Biochemist: What is the target, and where does the binder sit?

Structural biologist: It is a bacterial GGDEF domain-containing protein, possibly just one domain of it. The modelled site is largely helical, with adjoining loops.

Biochemist: The target sequence is: MAGVHFGFDNFKQLLELNIGISERLDESRSESFTLLYCDFSTVSQEVIKSSLESVLRTSDSIVNSESDYFFVLPYTDKYGAEIVKNMFRDFFARELDSYMVSYPKDGEKPRQLLEELRDTVSTTYQNDLRCLDKFIQYR

The starting nanobody, numbered sequentially along its chain, is: QVQLVETGGGLVQPGGSLRLSCTASGFTSSNDYMTWYRQAPGKQRELVAVIFPRIGHTNYTDSVRGRFTISRDNTKNMVYLQMNSLKPEDTAVYYCNVGLDSSWGQGTQVTVSS

Structure prediction before any mutation:
């Protein structure tokens, strides 16, 4: 069963919802949910769709901007998110550019999580993740 | 706990064929995907082939695409790797795995040499 695919413009609200749920139920955890980024630019849309159906659980959330895919993995630490990333790697039979940030360890607000993600991906890979600028911009 | 037993390795000449088998005991889900990895001496372990049984998806690392075929017998929890047109660079110990289980079997040695 694939996760739930949201429109990219709803990404901030999706993170706010997950933060709110975590604060109500799991405030003591350092990694209550994990946001996993994967670069799917070398994979066809048909293969991507099949991978989402095979790898993700119904509780997982998906947003994407073109080939940049973002997965919100509730109740999942970075170890669990690495398992998900490796399932995609195996599904595509190739290594993927990826990064993960966890609430609240890596940020307590959507902006903080997304800023770390964009900045690290930009410095580590040749992808500026400009799609995230609208969620991060000052003012 | 999943236990994995690989069989079917051996010594073959270049251009030859082998069929590897993997028996997984302790399988609890028909949705678990299965993989073949290989590791040559002095090299890192690499993915060879994968099968995701729920949707029938298979994939292969580029160096074996068109020569190797992964398949499974859903009724017996067995996975096969048919290896054709073998080359010396295919020489390695071959391992199967279920999903990302960290438990590995002993593997089966494949040696391609004239």
């Amino acid at each position: 069963m694939a996760g739930v695919h949201f429109g990219f413009d709803n990404f901030k609200q999706l993170l706010e919802l997950n933060i709110g749920i975590s604060e109500r139920l799991d405030e003591s955890r350092s990694e209550s949910f994990t946001l996993l980024y994967c670069d799917f630019s070398t994979v066809s849309q048909e293969v991507i769709k099949s991978s989402l159906e095979s790898v993700l659980r119904t509780s997982d959330s998906i947003v994407n901007s073109e080939s940049d895919y973002f997965f919100v993995l509730p109740y999942t630490d970075k170890y669990g998110a690495e398992i998900v990333k490796n399932m995609f790697r195996d599904f595509f039979a190739r290594e993927l550019d990826s990064y993960m940030v966890s609430y609240p360890k890596d940020g307590e607000k959507p902006r903080q999580l997304l800023e770390e993600l964009r900045d690290t991906v930009s410095t580590t890979y040749q992808n500026d993740l400009r799609c995230l600028d609208k969620f991060i911009q000052y003012r | 706990q999943v236990q994995l037993v690989e069989t079917g390795g051996g010594l073959v000449q270049p251009g030859g064929s082998l069929r590897l088998s993997c028996t997984a005991s302790g399988f609890t889900s028909s949705n678990d995907y299965m993989t073949w990895y290989r590791q040559a001496p002095g090299k890192q372990r690499e993915l060879v082939a994968v099968i995701f049984p729920r949707i029938g998806h298979t994939n292969y690392t580029d160096s074996v695409r068109g020569r190797f075929t992964i398949s499974r017998d859903n009724t017996k929890n067995m996975v096969y790797l048919q290896m054709n047109s073998l080359k010396p660079e295919d020489t390695a110990v071959y391992y199967c795995n279920v999903g990302l289980d960290s438990s590995w079997g002993q593997g089966t040695q494949v040696t391609v040499s004239s």

What touches what?

Structural biologist: All structures and outcomes here are computed, and none is confirmed by experiment. The binder's CDR2 covers the target's Phe91, its Tyr33 and framework Tyr37 hydrogen-bond to the target's Asp90, and its CDR3 reaches the target's Ile83.

Biochemist: In the first round, how does His57→Tyr in CDR2 change predicted affinity?

Structural biologist: It rises, and this becomes the best design so far. Both residues lie against the target's Phe91 and hydrogen-bond to its backbone. The contacts don't explain the gain, though the larger ring may fit more snugly.

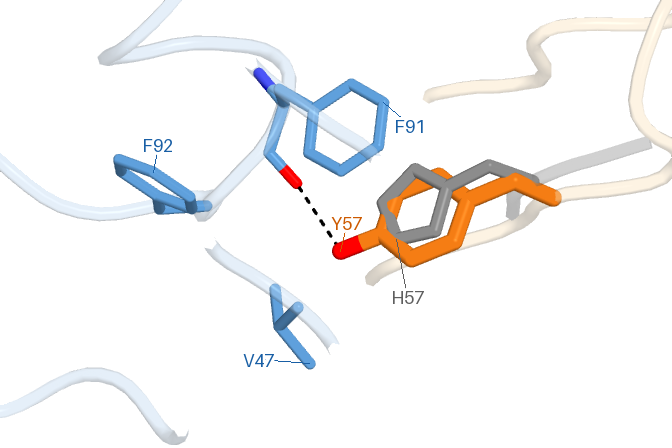
His57→Tyr beside the target's Val47, Phe91 and Phe92, with the old side chain gray, the new one orange and the target's residues blue. Each close-up shows one of several predicted models, with close polar atoms joined by dashes; the text goes by what most predictions agree on, which may be fewer bonds.

Biochemist: With Thr35→Ile/Phe52→Pro added, does the binder lose or gain affinity?

Structural biologist: It loses heavily in the prediction, leaving no reliable pose. Thr35 in CDR1 grazes the target's Asp90, while Phe52 in CDR2 rests on the target's Ser54 and Phe91. Proline removes that aromatic ring and may distort the loop, but either edit could be responsible.

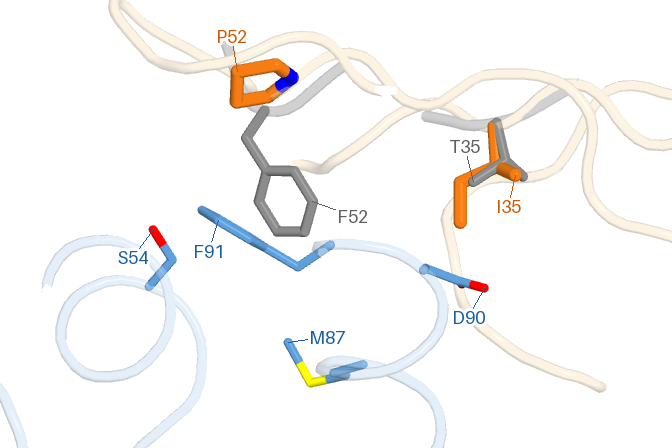
Thr35→Ile/Phe52→Pro overlaid on the earlier pose, near the target's Ser54, Asp90 and Phe91.

Biochemist: Suppose the best design so far carries Tyr57→Leu. Is it a poorer binder?

Structural biologist: Yes, a far poorer one is predicted, with no trustworthy placement. Leucine is hydrophobic, but lacks the flat ring and side-chain hydrogen bonding that probably suit histidine and tyrosine to the target's Phe91.

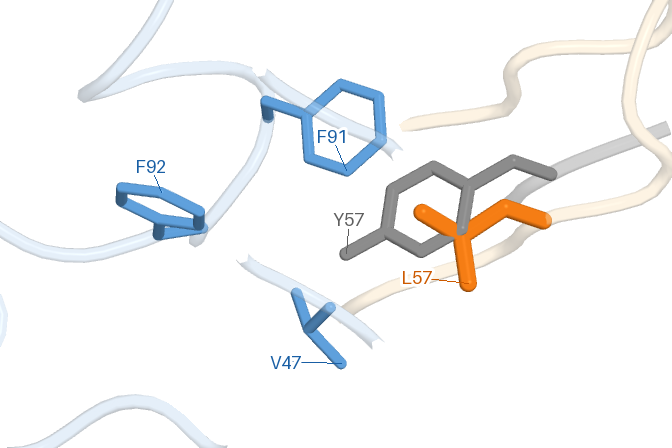
Tyr57→Leu near the target's Val47, Phe91 and Phe92.

Biochemist: What does Arg54→Leu in CDR2 do?

Structural biologist: Predicted affinity falls sharply, and the pose becomes uncertain. Arg54 only brushes the target's Glu53 and Ser54, too little to explain this. Its charge may complement that glutamate from a distance.

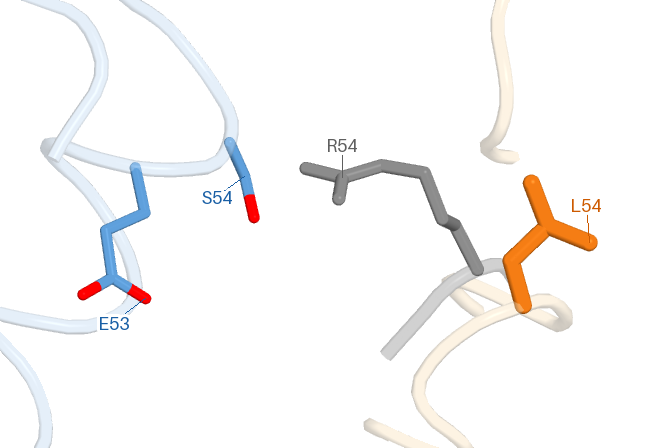
Arg54→Leu overlaid on the earlier pose, beside the target's Glu53 and Ser54.

Biochemist: Is Tyr57→Met/Asn59→Val a loss or a gain?

Structural biologist: A large predicted loss, without a dependable pose. Asn59 in CDR2 hydrogen-bonds to the backbone of the target's Phe91 and Phe92 and leans on its Ala93. Valine's side chain cannot make those bonds, and methionine drops the ring at 57, so both are suspects.

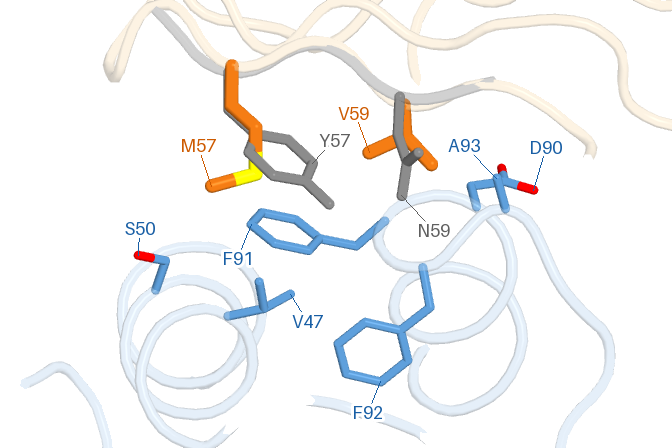
Tyr57→Met/Asn59→Val overlaid on the earlier pose, near the target's Phe91, Phe92 and Ala93.

Biochemist: Would Tyr57→Asn/Asn59→Gly weaken binding?

Structural biologist: Yes, greatly, in the prediction, which cannot place the binder securely. Asparagine can hydrogen-bond but probably covers little of the target's Phe91, and glycine has no side chain to reach the target's backbone.

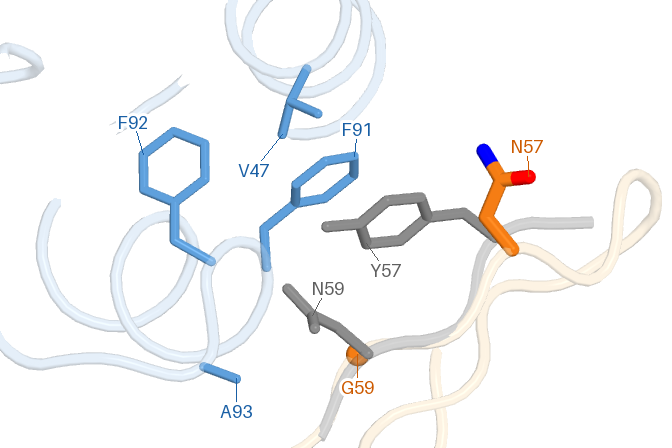
Tyr57→Asn/Asn59→Gly overlaid on the earlier pose, by the target's Phe91, Phe92 and Ala93.

Biochemist: How does affinity respond to Ile55→Thr in CDR2?

Structural biologist: Predicted affinity falls. Isoleucine sits against the target's Phe91, whereas the smaller, polar threonine just skims the target's Ser54. The binder's Arg65 also moves away from the like-charged Arg94 of the target, but any relief seems outweighed by the lost hydrophobic contact.

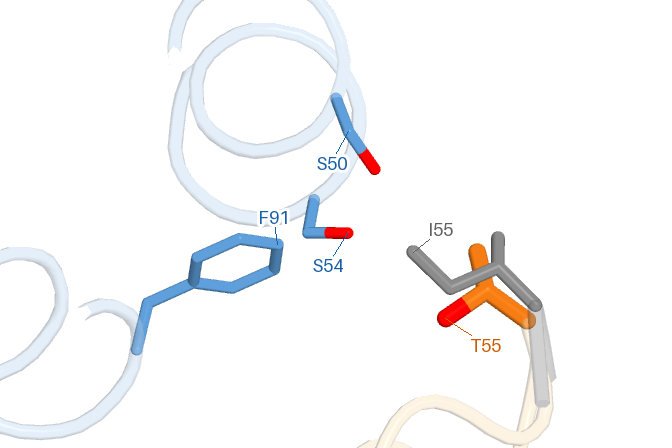
Ile55→Thr near the target's Ser50, Ser54 and Phe91.

Biochemist: Does Asn59→Ser gain or lose?

Structural biologist: It loses much of its predicted affinity, and no convincing pose remains. This isolates position 59. Serine is polar, but probably too short to bridge the backbone of the target's Phe91 and Phe92 as the amide does.

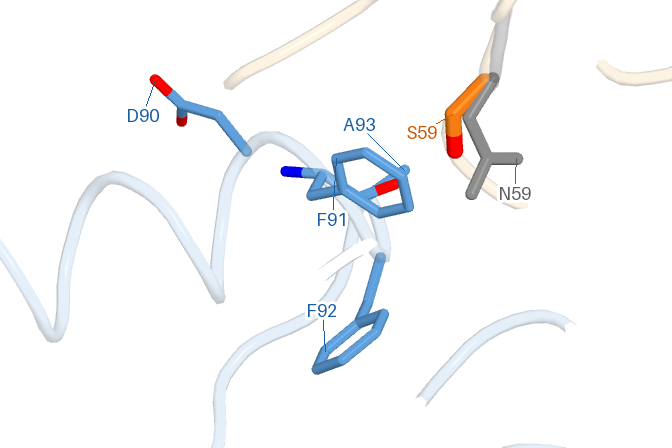
Asn59→Ser overlaid on the earlier pose, beside the target's Phe91, Phe92 and Ala93.

Biochemist: Suppose Leu100→Phe is present in CDR3. Does binding suffer?

Structural biologist: Yes, it is predicted to be far weaker. Leucine nestles against the target's Ile83, Asn86 and Met87. Phenylalanine keeps only Ile83 of these, and the binder shifts, suggesting the ring is too bulky here.

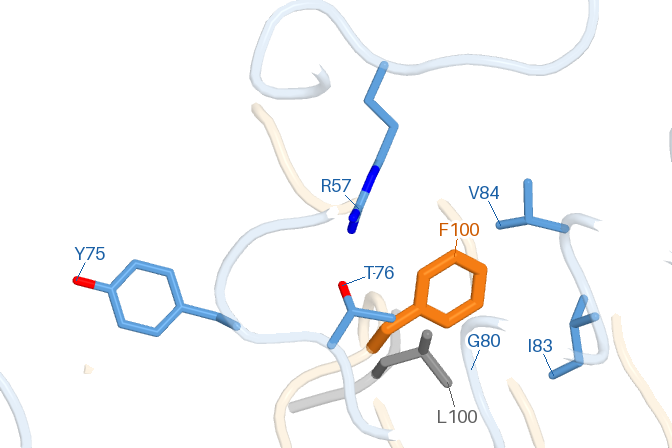
Leu100→Phe with the old binder overlaid on the new pose, near the target's Gly80, Ile83 and Val84.

Biochemist: Describe the effect of Val50→Lys/Tyr57→Met.

Structural biologist: Predicted affinity falls steeply, and the placement is unreliable. Val50 in CDR2 rests against the target's Asp90. Lysine offers an opposite charge but may be too long to fit, and the ring at 57 goes too, so the blame cannot be divided.

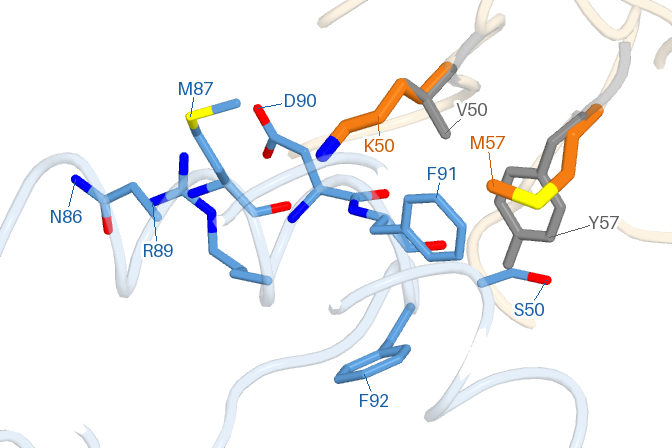
Val50→Lys/Tyr57→Met overlaid on the earlier pose, near the target's Asp90, Phe91 and Phe92.

Biochemist: Does the Leu100→Pro variant lose or gain affinity?

Structural biologist: It gains predicted affinity, so Pro100 joins Tyr57 in the best design so far. Proline keeps the target's Ile83 and Met87 but gives up its Asn86. Contacts alone don't account for the gain; the compact ring may steady CDR3.

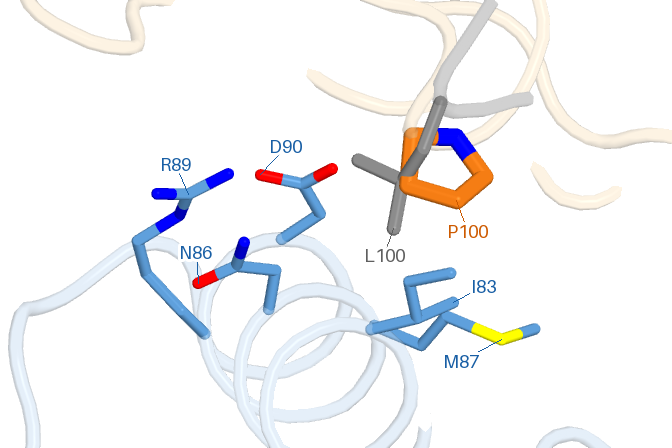
Leu100→Pro beside the target's Ile83, Asn86 and Met87.

Biochemist: Would Phe52→Ala make that design a poorer binder?

Structural biologist: Yes, a much poorer one in the prediction, with no settled pose. Alanine's methyl group probably cannot replace the ring lying against the target's Ser54 and Phe91. This time the edit stands alone, so position 52 matters in itself.

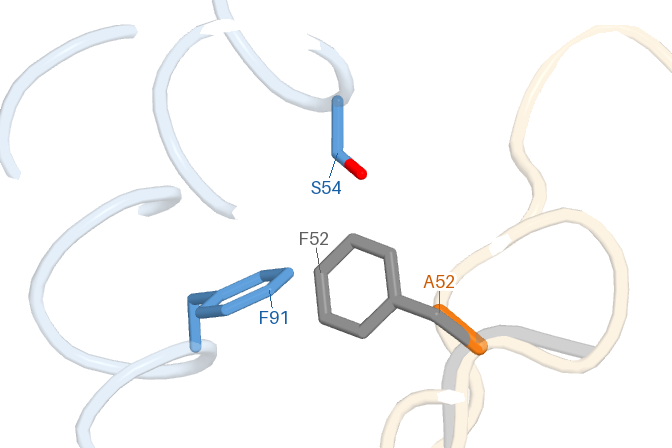
Phe52→Ala overlaid on the earlier pose, beside the target's Ser54 and Phe91.

Biochemist: What change follows Tyr33→Thr/Pro100→Phe?

Structural biologist: Predicted affinity drops a long way, and the pose is in doubt. Tyr33 in CDR1 lies on the target's Met87 and Asp90 and hydrogen-bonds to the latter, a reach threonine probably lacks. But phenylalanine at 100 already fares badly alone, so threonine's share is unknown.

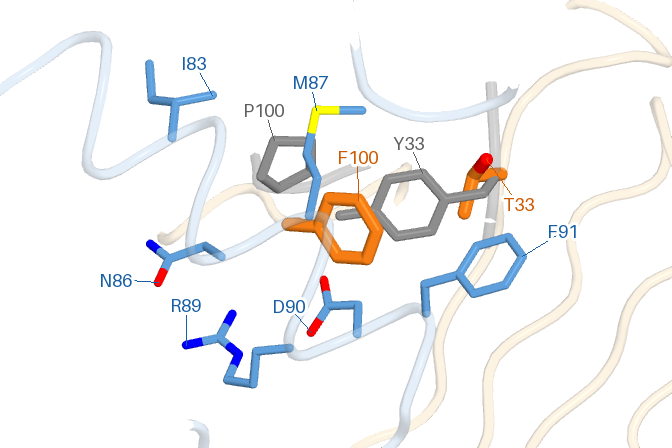
Tyr33→Thr/Pro100→Phe overlaid on the earlier pose, near the target's Ile83, Met87 and Asp90.

Biochemist: Is affinity lost or gained with Tyr57→Asn/Asn59→Asp?

Structural biologist: A great deal is lost in the prediction, and no credible pose emerges. Aspartate matches asparagine's size but cannot donate hydrogen bonds to the backbone carbonyls around the target's Phe91. The missing ring at 57 could equally be the cause.

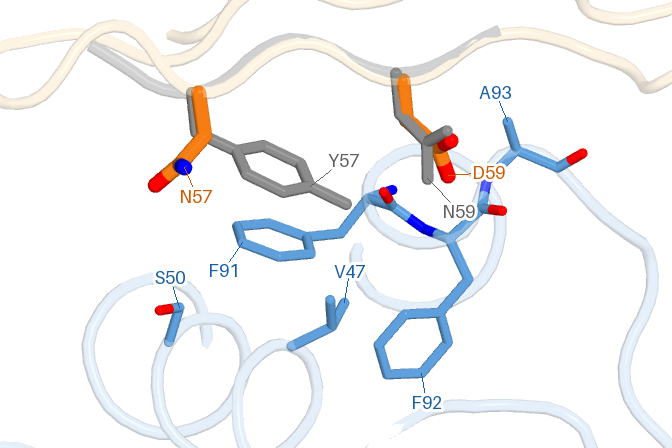
Tyr57→Asn/Asn59→Asp overlaid on the earlier pose, by the target's Phe91, Phe92 and Ala93.

Biochemist: Suppose Tyr33→Asn/Val50→Ile is present. Is binding poorer?

Structural biologist: Yes, far poorer as modelled, with an uncertain placement. Both original residues touch the target's Asp90. Asparagine may fall short of it while isoleucine may crowd it, and neither edit is tested alone.

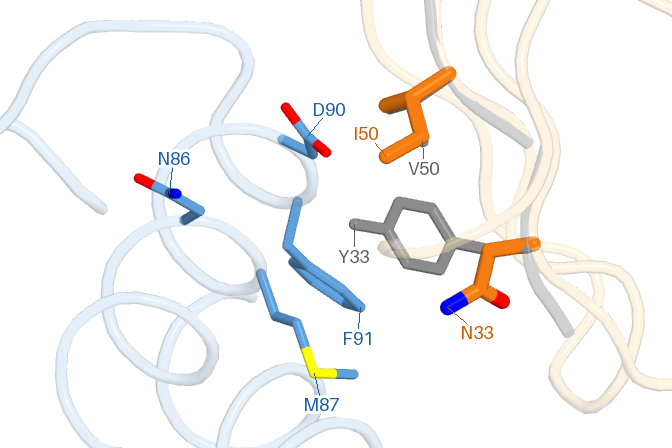
Tyr33→Asn/Val50→Ile overlaid on the earlier pose, near the target's Met87, Asp90 and Phe91.

Biochemist: How does Asn31→Lys/Ser102→Arg change affinity?

Structural biologist: Predicted affinity rises, making this the best design so far. Neither original residue touches the target consistently. Lys31 in CDR1 now grazes the target's Leu56, Arg57 and Met87, and Arg102 in CDR3 forms a salt bridge with the target's Asp90. That charge pair is a plausible reason, but the edits arrive together, so neither can take the credit.

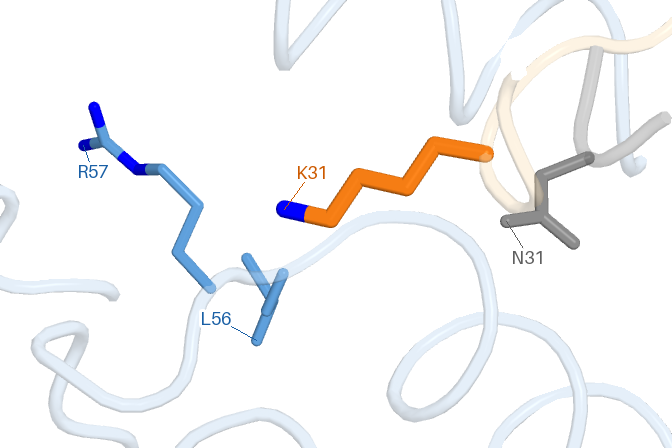
Asn31→Lys near the target's Leu56 and Arg57.

Biochemist: Which design is best overall?

Structural biologist: The one carrying Asn31→Lys/His57→Tyr/Leu100→Pro/Ser102→Arg. It is predicted to bind far better than the starting nanobody, with a confidently modelled interface. Its sequence is: QVQLVETGGGLVQPGGSLRLSCTASGFTSSKDYMTWYRQAPGKQRELVAVIFPRIGYTNYTDSVRGRFTISRDNTKNMVYLQMNSLKPEDTAVYYCNVGPDRSWGQGTQVTVSS

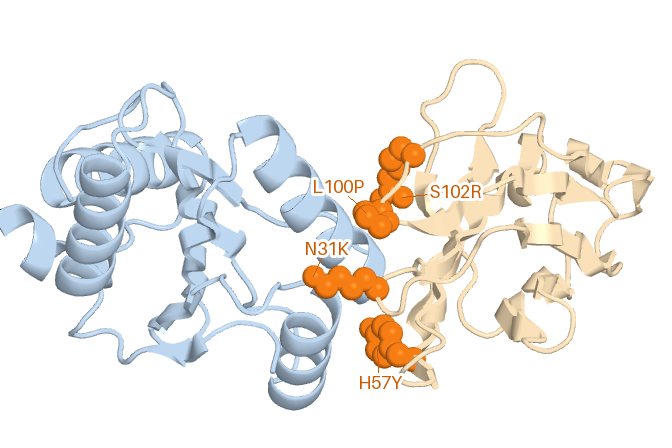
The whole final complex, with the target pale blue, the binder pale orange and the side chains that differ from the start as orange spheres.

Biochemist: So what does this target want from a binder?

Structural biologist: The predictions favor enclosing the target's Phe91 with an aromatic ring at binder position 52, hydrophobic isoleucine at 55 and tyrosine at 57, while Asn59 hydrogen-bonds to the adjacent backbone. They also favor keeping Arg54, though its role is unclear.

Around the target's Asp90, the best design has the binder's Tyr33 and Tyr37 as hydrogen-bond partners, Thr35, Leu47 and Val50 in close contact, and Arg102 as an opposite charge, though none is tested singly. Against the target's Ile83 and Met87, compact proline is favored at binder position 100. The predictions argue against bulk there, against losing the rings at 52 or 57, and against shorter side chains at 55 or 59.